The target is a coiled coil domain-containing protein from Marinobacter.

Target sequence: MSLKESLQHKLETQTDHWSKQVESLRAQAEEKMAKAKDEQSEAEVQREFSEKIQAVEAQIDTAKDKLNEVKDSSADQLDSLKQRIDDWLPGKN

Starting nanobody, numbered sequentially along the chain: QVQLVESGGGLVQVGGSLRLSCVVSGSIFRFYSVGWYRQAPGKRREMVADISPDGSTNYAGSVKGRFTISRDNAKKTSYLQMNNVKPEDTGVYYCRLGSALAYWGQGTQVTVSS

All structures and effects on binding described here come from computation, and none has been measured.

The first design carries Asn58→Lys/Leu101→Phe and scores below the starting nanobody, which remains the incumbent. In the binder's CDR3, Leu101 rests against the target's Ser19, Val22 and Ile60 and makes a backbone hydrogen bond to Glu57, while Asn58 in CDR2 has no consistent partner. The mutant cannot be placed reliably on the target. A rigid ring may fit leucine's site poorly, though the two mutations are not separated.

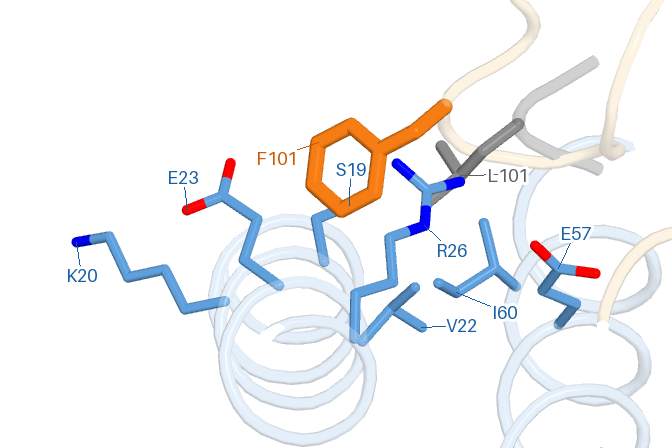
Leu101→Phe near target Ser19, Val22 and Ile60, with the old side chain in gray, the new one in orange and target residues in blue. Only one of the repeated predictions is pictured each time, with dashes for its possible hydrogen bonds; the text goes by what most predictions agree on, which may be fewer bonds.

With Arg30→Leu in CDR1, predicted binding is much stronger, and this design becomes the incumbent. The arginine lies against target Met33 and hydrogen-bonds to Gln46. Leucine keeps both partners, with the Gln46 bond now involving the backbone. A compact nonpolar side chain plausibly suits this spot better than a long charged one. Elsewhere, binder Tyr32 and Leu101 gain hydrogen bonds to target Glu57 and Arg26, respectively, while binder Ser27, Pro53 and Ala100 each give up an interaction.

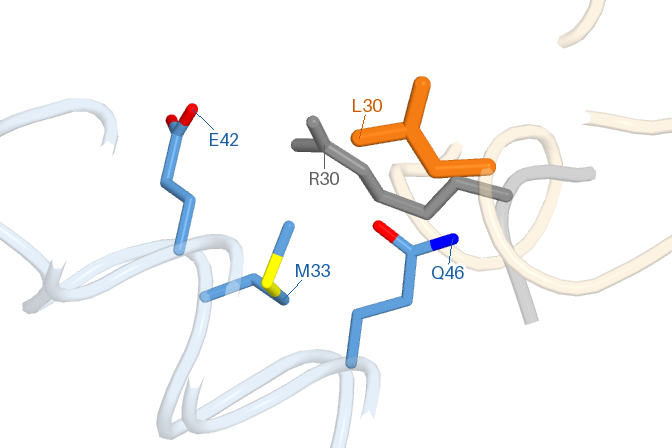
Arg30→Leu beside target Met33, Glu42 and Gln46.

Ile28→Arg, also in CDR1, makes the modelled interface deteriorate sharply. The isoleucine leans on target Arg26 and has a backbone hydrogen bond to target Glu30. No dependable bound structure emerges for the mutant, but a positive charge placed next to Arg26 is a likely source of trouble.

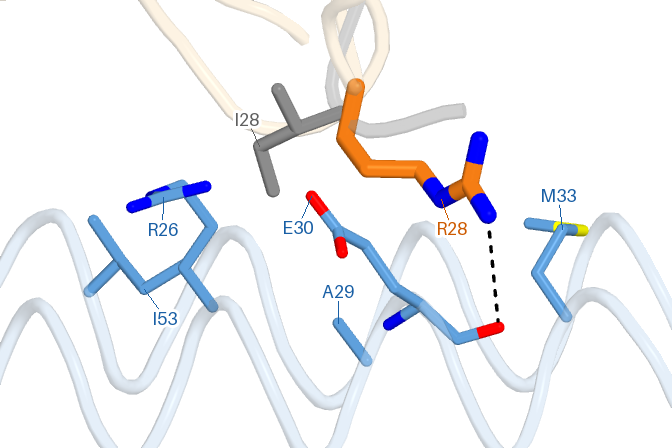
Ile28→Arg with target Arg26, Ala29, Glu30 and Ile53.

The pair Leu30→Arg/Ser52→Thr scores far below the incumbent. The restored arginine resumes its contacts with target Met33 and Gln46, and binder Tyr32 loses its hydrogen bond to target Glu57. Position 52 in CDR2 does not consistently reach the target as either serine or threonine. Undoing the earlier gain at position 30 is probably enough to explain the drop.

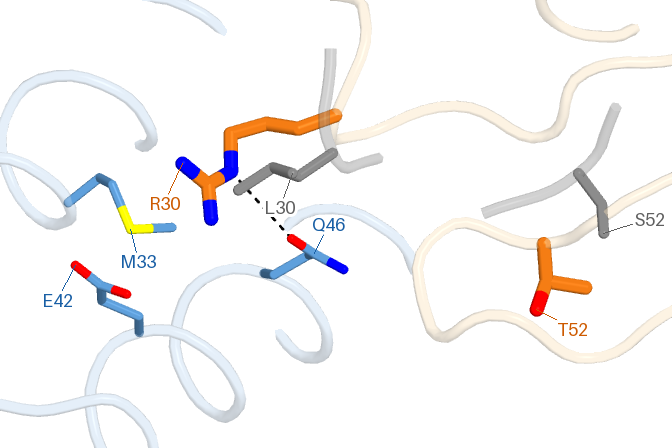
Leu30→Arg/Ser52→Thr, shown with target Met33, Glu42 and Gln46.

Next comes Ile28→Trp/Tyr32→Lys, and predicted binding is much weaker. Both original CDR1 residues touch target Arg26, and Tyr32 hydrogen-bonds to both Arg26 and Glu57. The mutant's position on the target is too uncertain to read new contacts. Tryptophan's bulk, lysine's charge near Arg26, or both could be responsible.

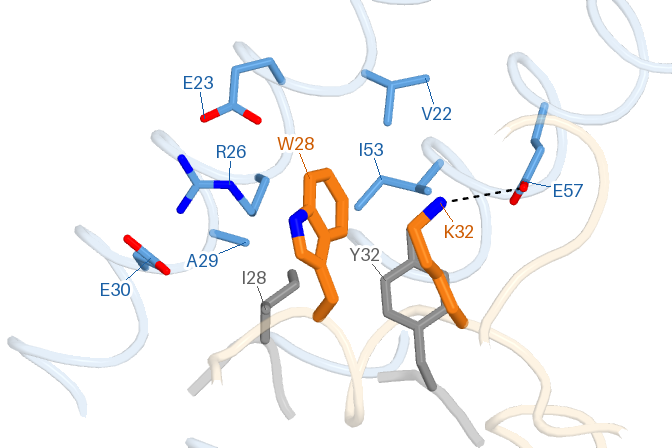
Ile28→Trp/Tyr32→Lys among target Arg26, Glu30, Ile53 and Glu57.

The modelled interface deteriorates with Ser27→Arg/Tyr103→Leu. In CDR1, Arg27 keeps the serine's contact with target Met33 but lacks its backbone hydrogen bond to target Glu30. In CDR3, Tyr103 lies against target Arg26 and hydrogen-bonds to it, whereas leucine makes no lasting contact. Target Glu57 also trades its bond to binder Tyr32 for a backbone bond with Ser99. Both mutated sites lose something, so neither can take the blame alone.

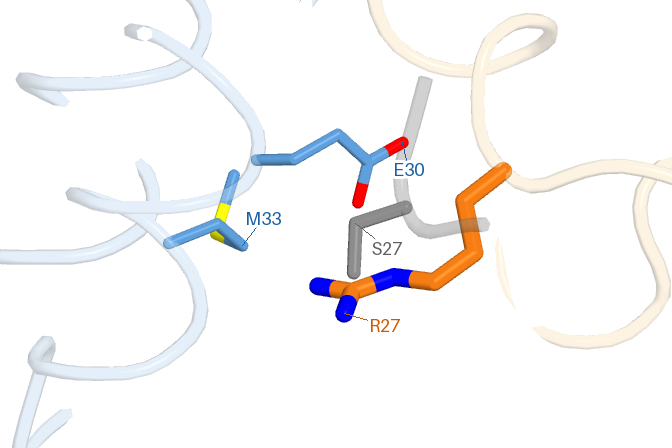
Ser27→Arg next to target Glu30 and Met33.

Tyr103→Phe on its own scores about level with the incumbent and is not kept. The ring still meets target Arg26, although the hydrogen bond disappears with the hydroxyl. Binder Ser99 and Ala100 gain backbone bonds to target Glu57, binder Pro53 reaches target Ser50, and binder Tyr32 stops packing against Arg26. The hydroxyl looks dispensable, or these adjustments make up for it.

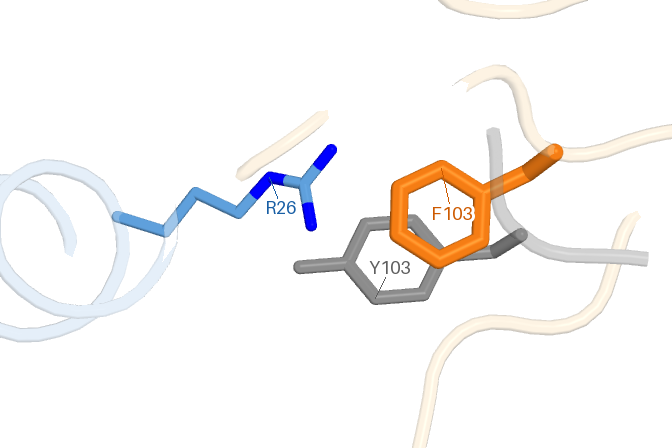
Tyr103→Phe alongside target Arg26.

Ser99→His in CDR3 gives weaker predicted binding. Serine hydrogen-bonds to target Glu57, while histidine only grazes that residue. A short hydroxyl side chain seems well placed to meet the carboxylate, and the larger ring probably cannot present a donor in the same spot.

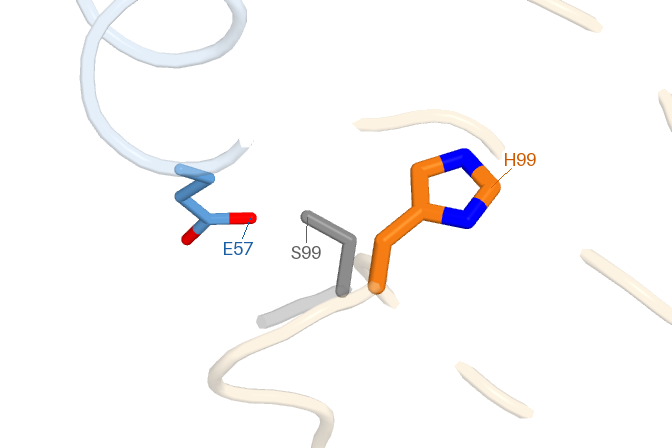
Ser99→His and target Glu57.

Combining Ile28→Val/Ser99→Thr puts the design far below the incumbent. Threonine retains a hydroxyl and the hydrogen bond to target Glu57. Valine, one carbon smaller than isoleucine, loses both the packing against target Arg26 and the backbone bond to Glu30. The contacts point to insufficient reach at position 28, although a cost from threonine's extra methyl cannot be excluded.

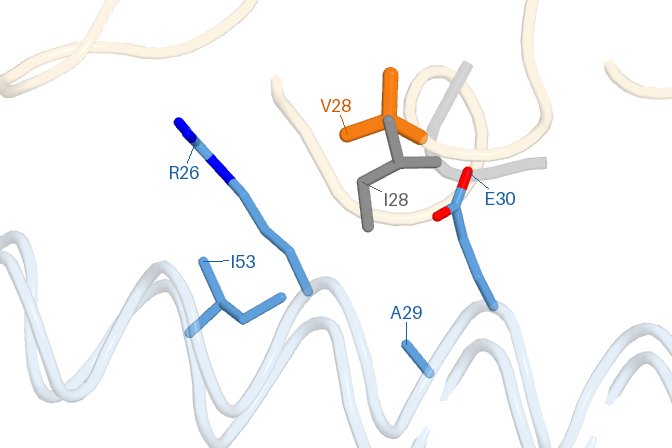
Ile28→Val near target Arg26, Ala29, Glu30 and Ile53.

When Tyr32→Lys is the only mutation, the modelled interface deteriorates badly. The tyrosine bridges target Arg26 and Glu57 through packing and hydrogen bonds, and with lysine the binder finds no well-defined placement. Lysine could in principle pair with Glu57, but repulsion from Arg26 or the cost of burying a charge may dominate. This mutation alone could account for the earlier result with Trp28, which leaves the tryptophan's own effect unknown.

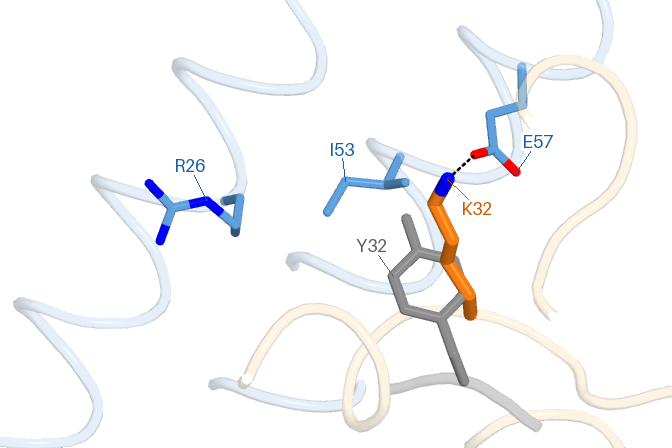
Tyr32→Lys with target Arg26, Ile53 and Glu57.

For Tyr32→Phe/Leu101→Gln, predicted binding is weaker. Phe32 gives up the tyrosine's hydrogen bonds but nestles against target Val22, Arg26, Ile53 and Glu57. Gln101 loses leucine's contacts with target Ser19, Val22 and Ile60, along with the backbone bond to Arg26, and merely brushes Glu23. Uncovering that largely nonpolar patch is a plausible cost, though it is not tested separately.

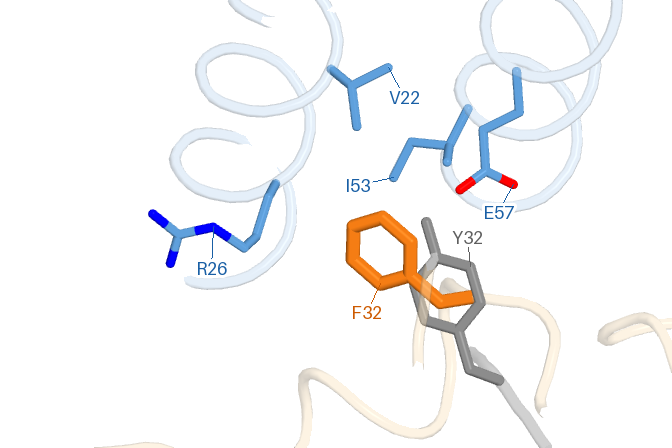
Tyr32→Phe among target Val22, Arg26, Ile53 and Glu57.

Phe31→Tyr/Ala100→Ser adds a hydroxyl to each of CDR1 and CDR3, and the design scores far below the incumbent. Phe31 sits among target Ala29, Met33, Val45, Gln46 and Phe49. Ala100 fits against target Glu57 and Ile60, with a backbone hydrogen bond to Lys64. The mutant yields no trustworthy complex. Either site may lack the room or the polar partner that an added hydroxyl needs.

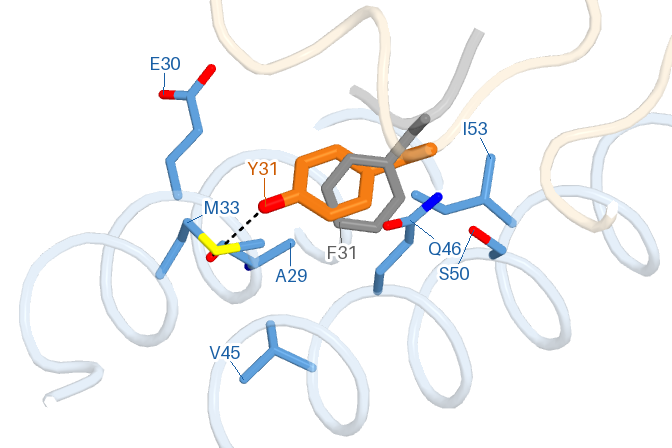
Phe31→Tyr beside target Ala29, Met33, Val45 and Gln46.

Predicted binding is much weaker with Ile28→Phe/Tyr103→Arg. Both original side chains contact target Arg26, and the binding geometry after their replacement is unresolved. Arg103 would bring a like charge toward Arg26, and Phe28 may crowd it, but the two effects cannot be told apart here.

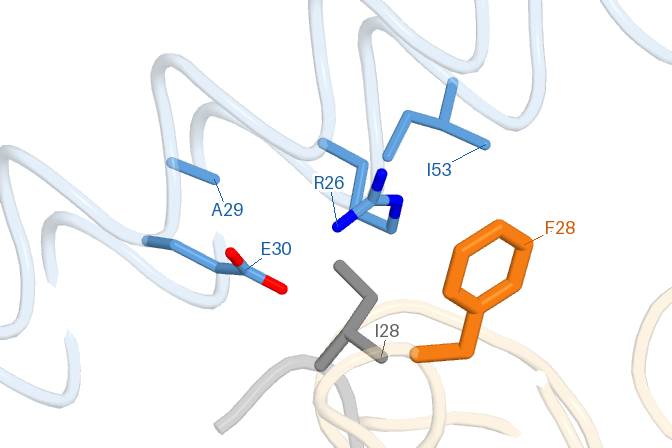
Ile28→Phe, shown with target Arg26, Ala29, Glu30 and Ile53.

Leu30→Ile swaps one isomer for another, and the modelled interface deteriorates. The backbone hydrogen bond to target Gln46 survives, but the side chain leaves Met33 and finds no other surface to rest on. Binder Ser27, Pro53 and Ser99 gain contacts without making up the difference. Losing the packing at position 30 with no local replacement may explain the result.

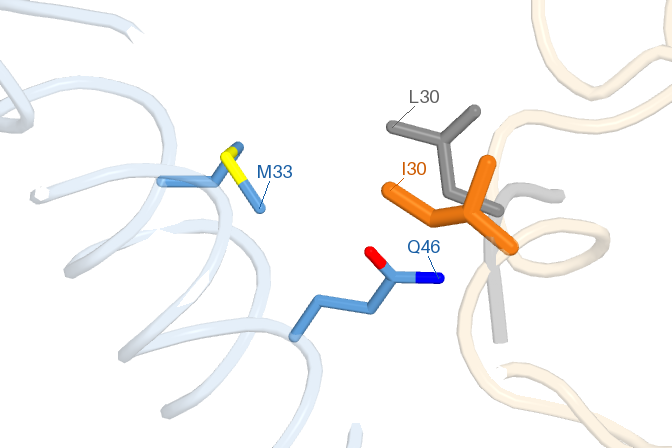
Leu30→Ile near target Met33 and Gln46.

With Ile28→Leu/Tyr103→Phe, the design scores above the incumbent and replaces it, so both mutations join Leu30. Leu28 keeps the contact with target Arg26 and packs against Glu30, where isoleucine has a backbone hydrogen bond. Phe103 stays on Arg26 without the hydroxyl bond. Binder Ala100 gains a backbone bond to target Glu57, and binder Tyr32 loses its packing on Arg26. Since Tyr103→Phe alone is about neutral and also produces those two shifts, Leu28 is the likelier source of the gain, perhaps because its shape better follows the helix surface.

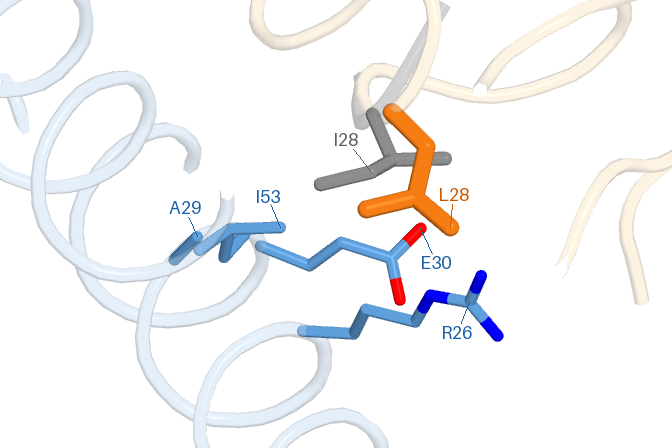
Ile28→Leu alongside target Arg26, Ala29, Glu30 and Ile53.

On this new background, Leu30→Ser/Leu101→Asp makes predicted binding much weaker. The two leucines cover target Met33 and the patch formed by Ser19, Val22 and Ile60, respectively. No reliable arrangement is found for the mutant. Both replacements remove nonpolar surface, and aspartate may also be repelled by target Glu57.

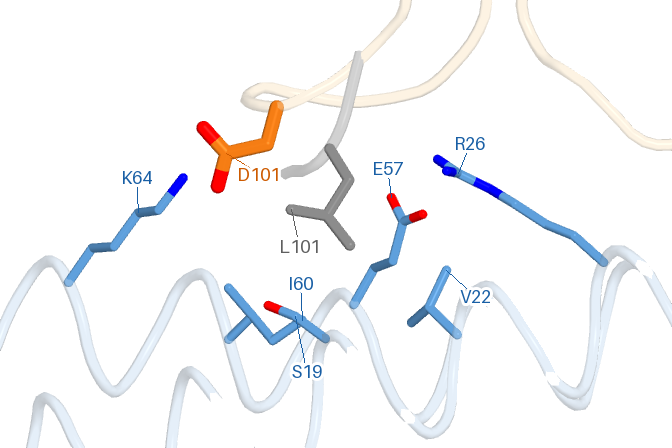
Leu101→Asp laid onto the earlier design's pose, with target Ser19, Val22, Glu57 and Ile60.

The modelled interface deteriorates steeply for Phe31→Tyr/Ala100→Ile. In the incumbent, Phe31 occupies its mostly hydrophobic site and has a backbone bond to target Ser50. Ala100 sits close to target Glu57 and Ile60, with backbone bonds to Glu57 and Lys64. The new contacts cannot be assigned with confidence. Tyr31 now appears in two poorly scoring designs, which casts suspicion on its hydroxyl, but both also enlarge position 100.

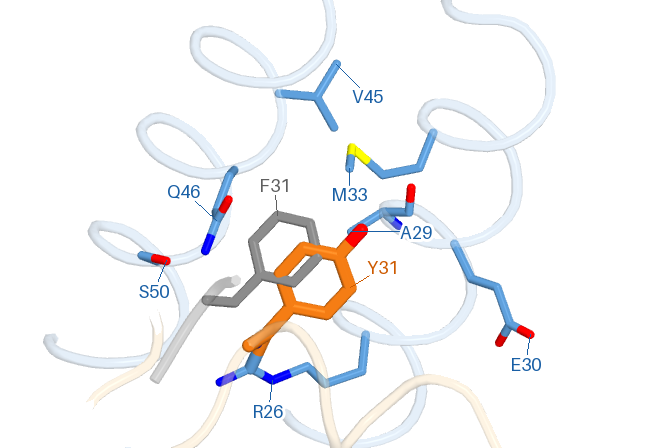
Phe31→Tyr among target Ala29, Met33, Val45, Gln46 and Ser50.

Ala100→Arg/Leu101→Arg scores far below the incumbent. The original CDR3 neighbors both touch target Ile60 and make backbone bonds to the charged residues around it. With two arginines, the model does not settle on a binding mode. Although target Glu57 and Asp61 offer negative charge, Arg26 and Lys64 are also near, and long cationic side chains probably suit this close, nonpolar packing poorly.

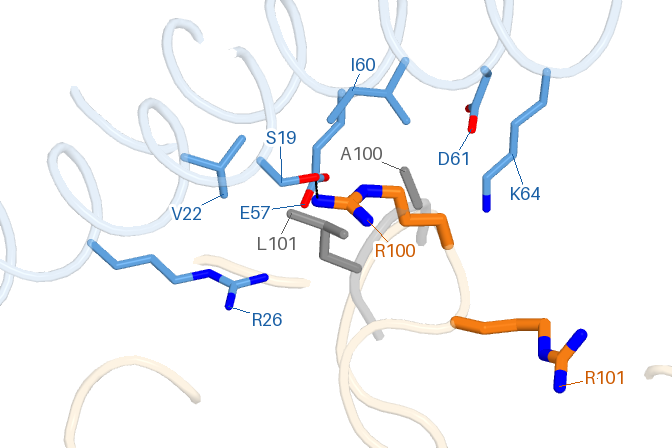
Ala100→Arg/Leu101→Arg with target Val22, Arg26, Glu57, Ile60, Asp61 and Lys64.

With Leu30→Val/Tyr32→Ala, the modelled interface improves, and the design becomes the incumbent. Val30 leaves target Met33 but packs against Gln46 while keeping the backbone bond to it. Ala32 has no persistent contact, so the tyrosine's hydrogen bonds to target Arg26 and Glu57 and its packing on Ile53 and Glu57 are gone. Binder Pro53 now touches target Ser50, binder Leu101 gains a backbone bond to Glu57, and binder Phe31 loses its backbone bond to Ser50. These contacts do not readily explain the gain. Smaller side chains may let the loops settle more comfortably, but neither mutation can be credited separately.

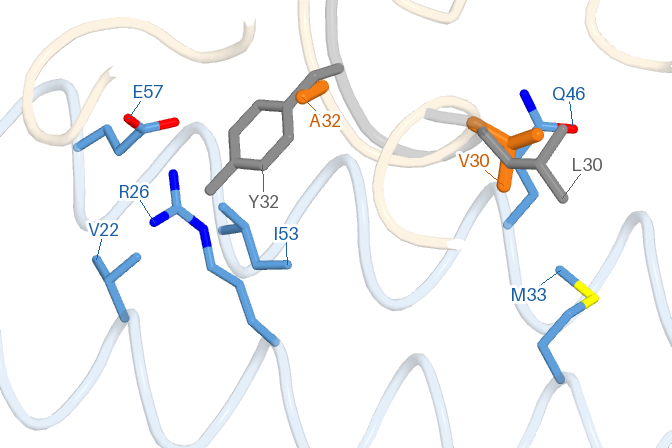
Leu30→Val/Tyr32→Ala near target Arg26, Met33, Gln46, Ile53 and Glu57.

That design is the best overall. It carries Ile28→Leu/Arg30→Val/Tyr32→Ala/Tyr103→Phe, scores far above the starting nanobody and has a confidently predicted interface.

Final sequence: QVQLVESGGGLVQVGGSLRLSCVVSGSLFVFASVGWYRQAPGKRREMVADISPDGSTNYAGSVKGRFTISRDNAKKTSYLQMNNVKPEDTGVYYCRLGSALAFWGQGTQVTVSS

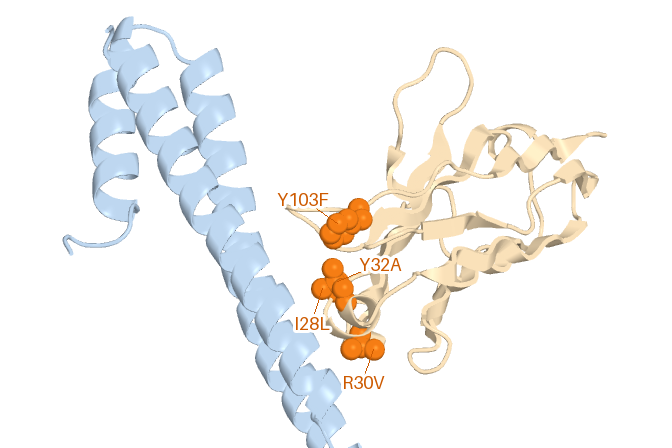
The whole final complex, with the target in pale blue, the binder in pale orange and the side chains that differ from the start as orange spheres.

On this helical target, the predictions favor a binder that covers two largely nonpolar patches. Binder Phe31 fills the one around target Ala29, Met33, Val45 and Phe49, while binder Ala100 and Leu101 cover the one around Val22 and Ile60. Every design that alters these three residues scores lower, though always with two mutations at once. The best-supported choices are therefore a plain aromatic ring at 31, a very small side chain at 100 and leucine at 101.

Between the patches, target Arg26 is best met in these models by uncharged packing, from leucine at binder position 28 and an aromatic ring at 103 that needs no hydroxyl. Target Glu57 takes hydrogen bonds from the small polar Ser99 and the CDR3 backbone. Binder position 30 favors an aliphatic residue that actually touches target Met33 or Gln46, meaning leucine, or valine when paired with Ala32. Position 32 can be small in that pairing, despite the many contacts tyrosine makes there.

The predictions argue most directly against positive charge at binder positions 28, 30 and 32, and against histidine at 99. With less certainty, they also disfavor added bulk, polarity or charge at 31, 100 and 101.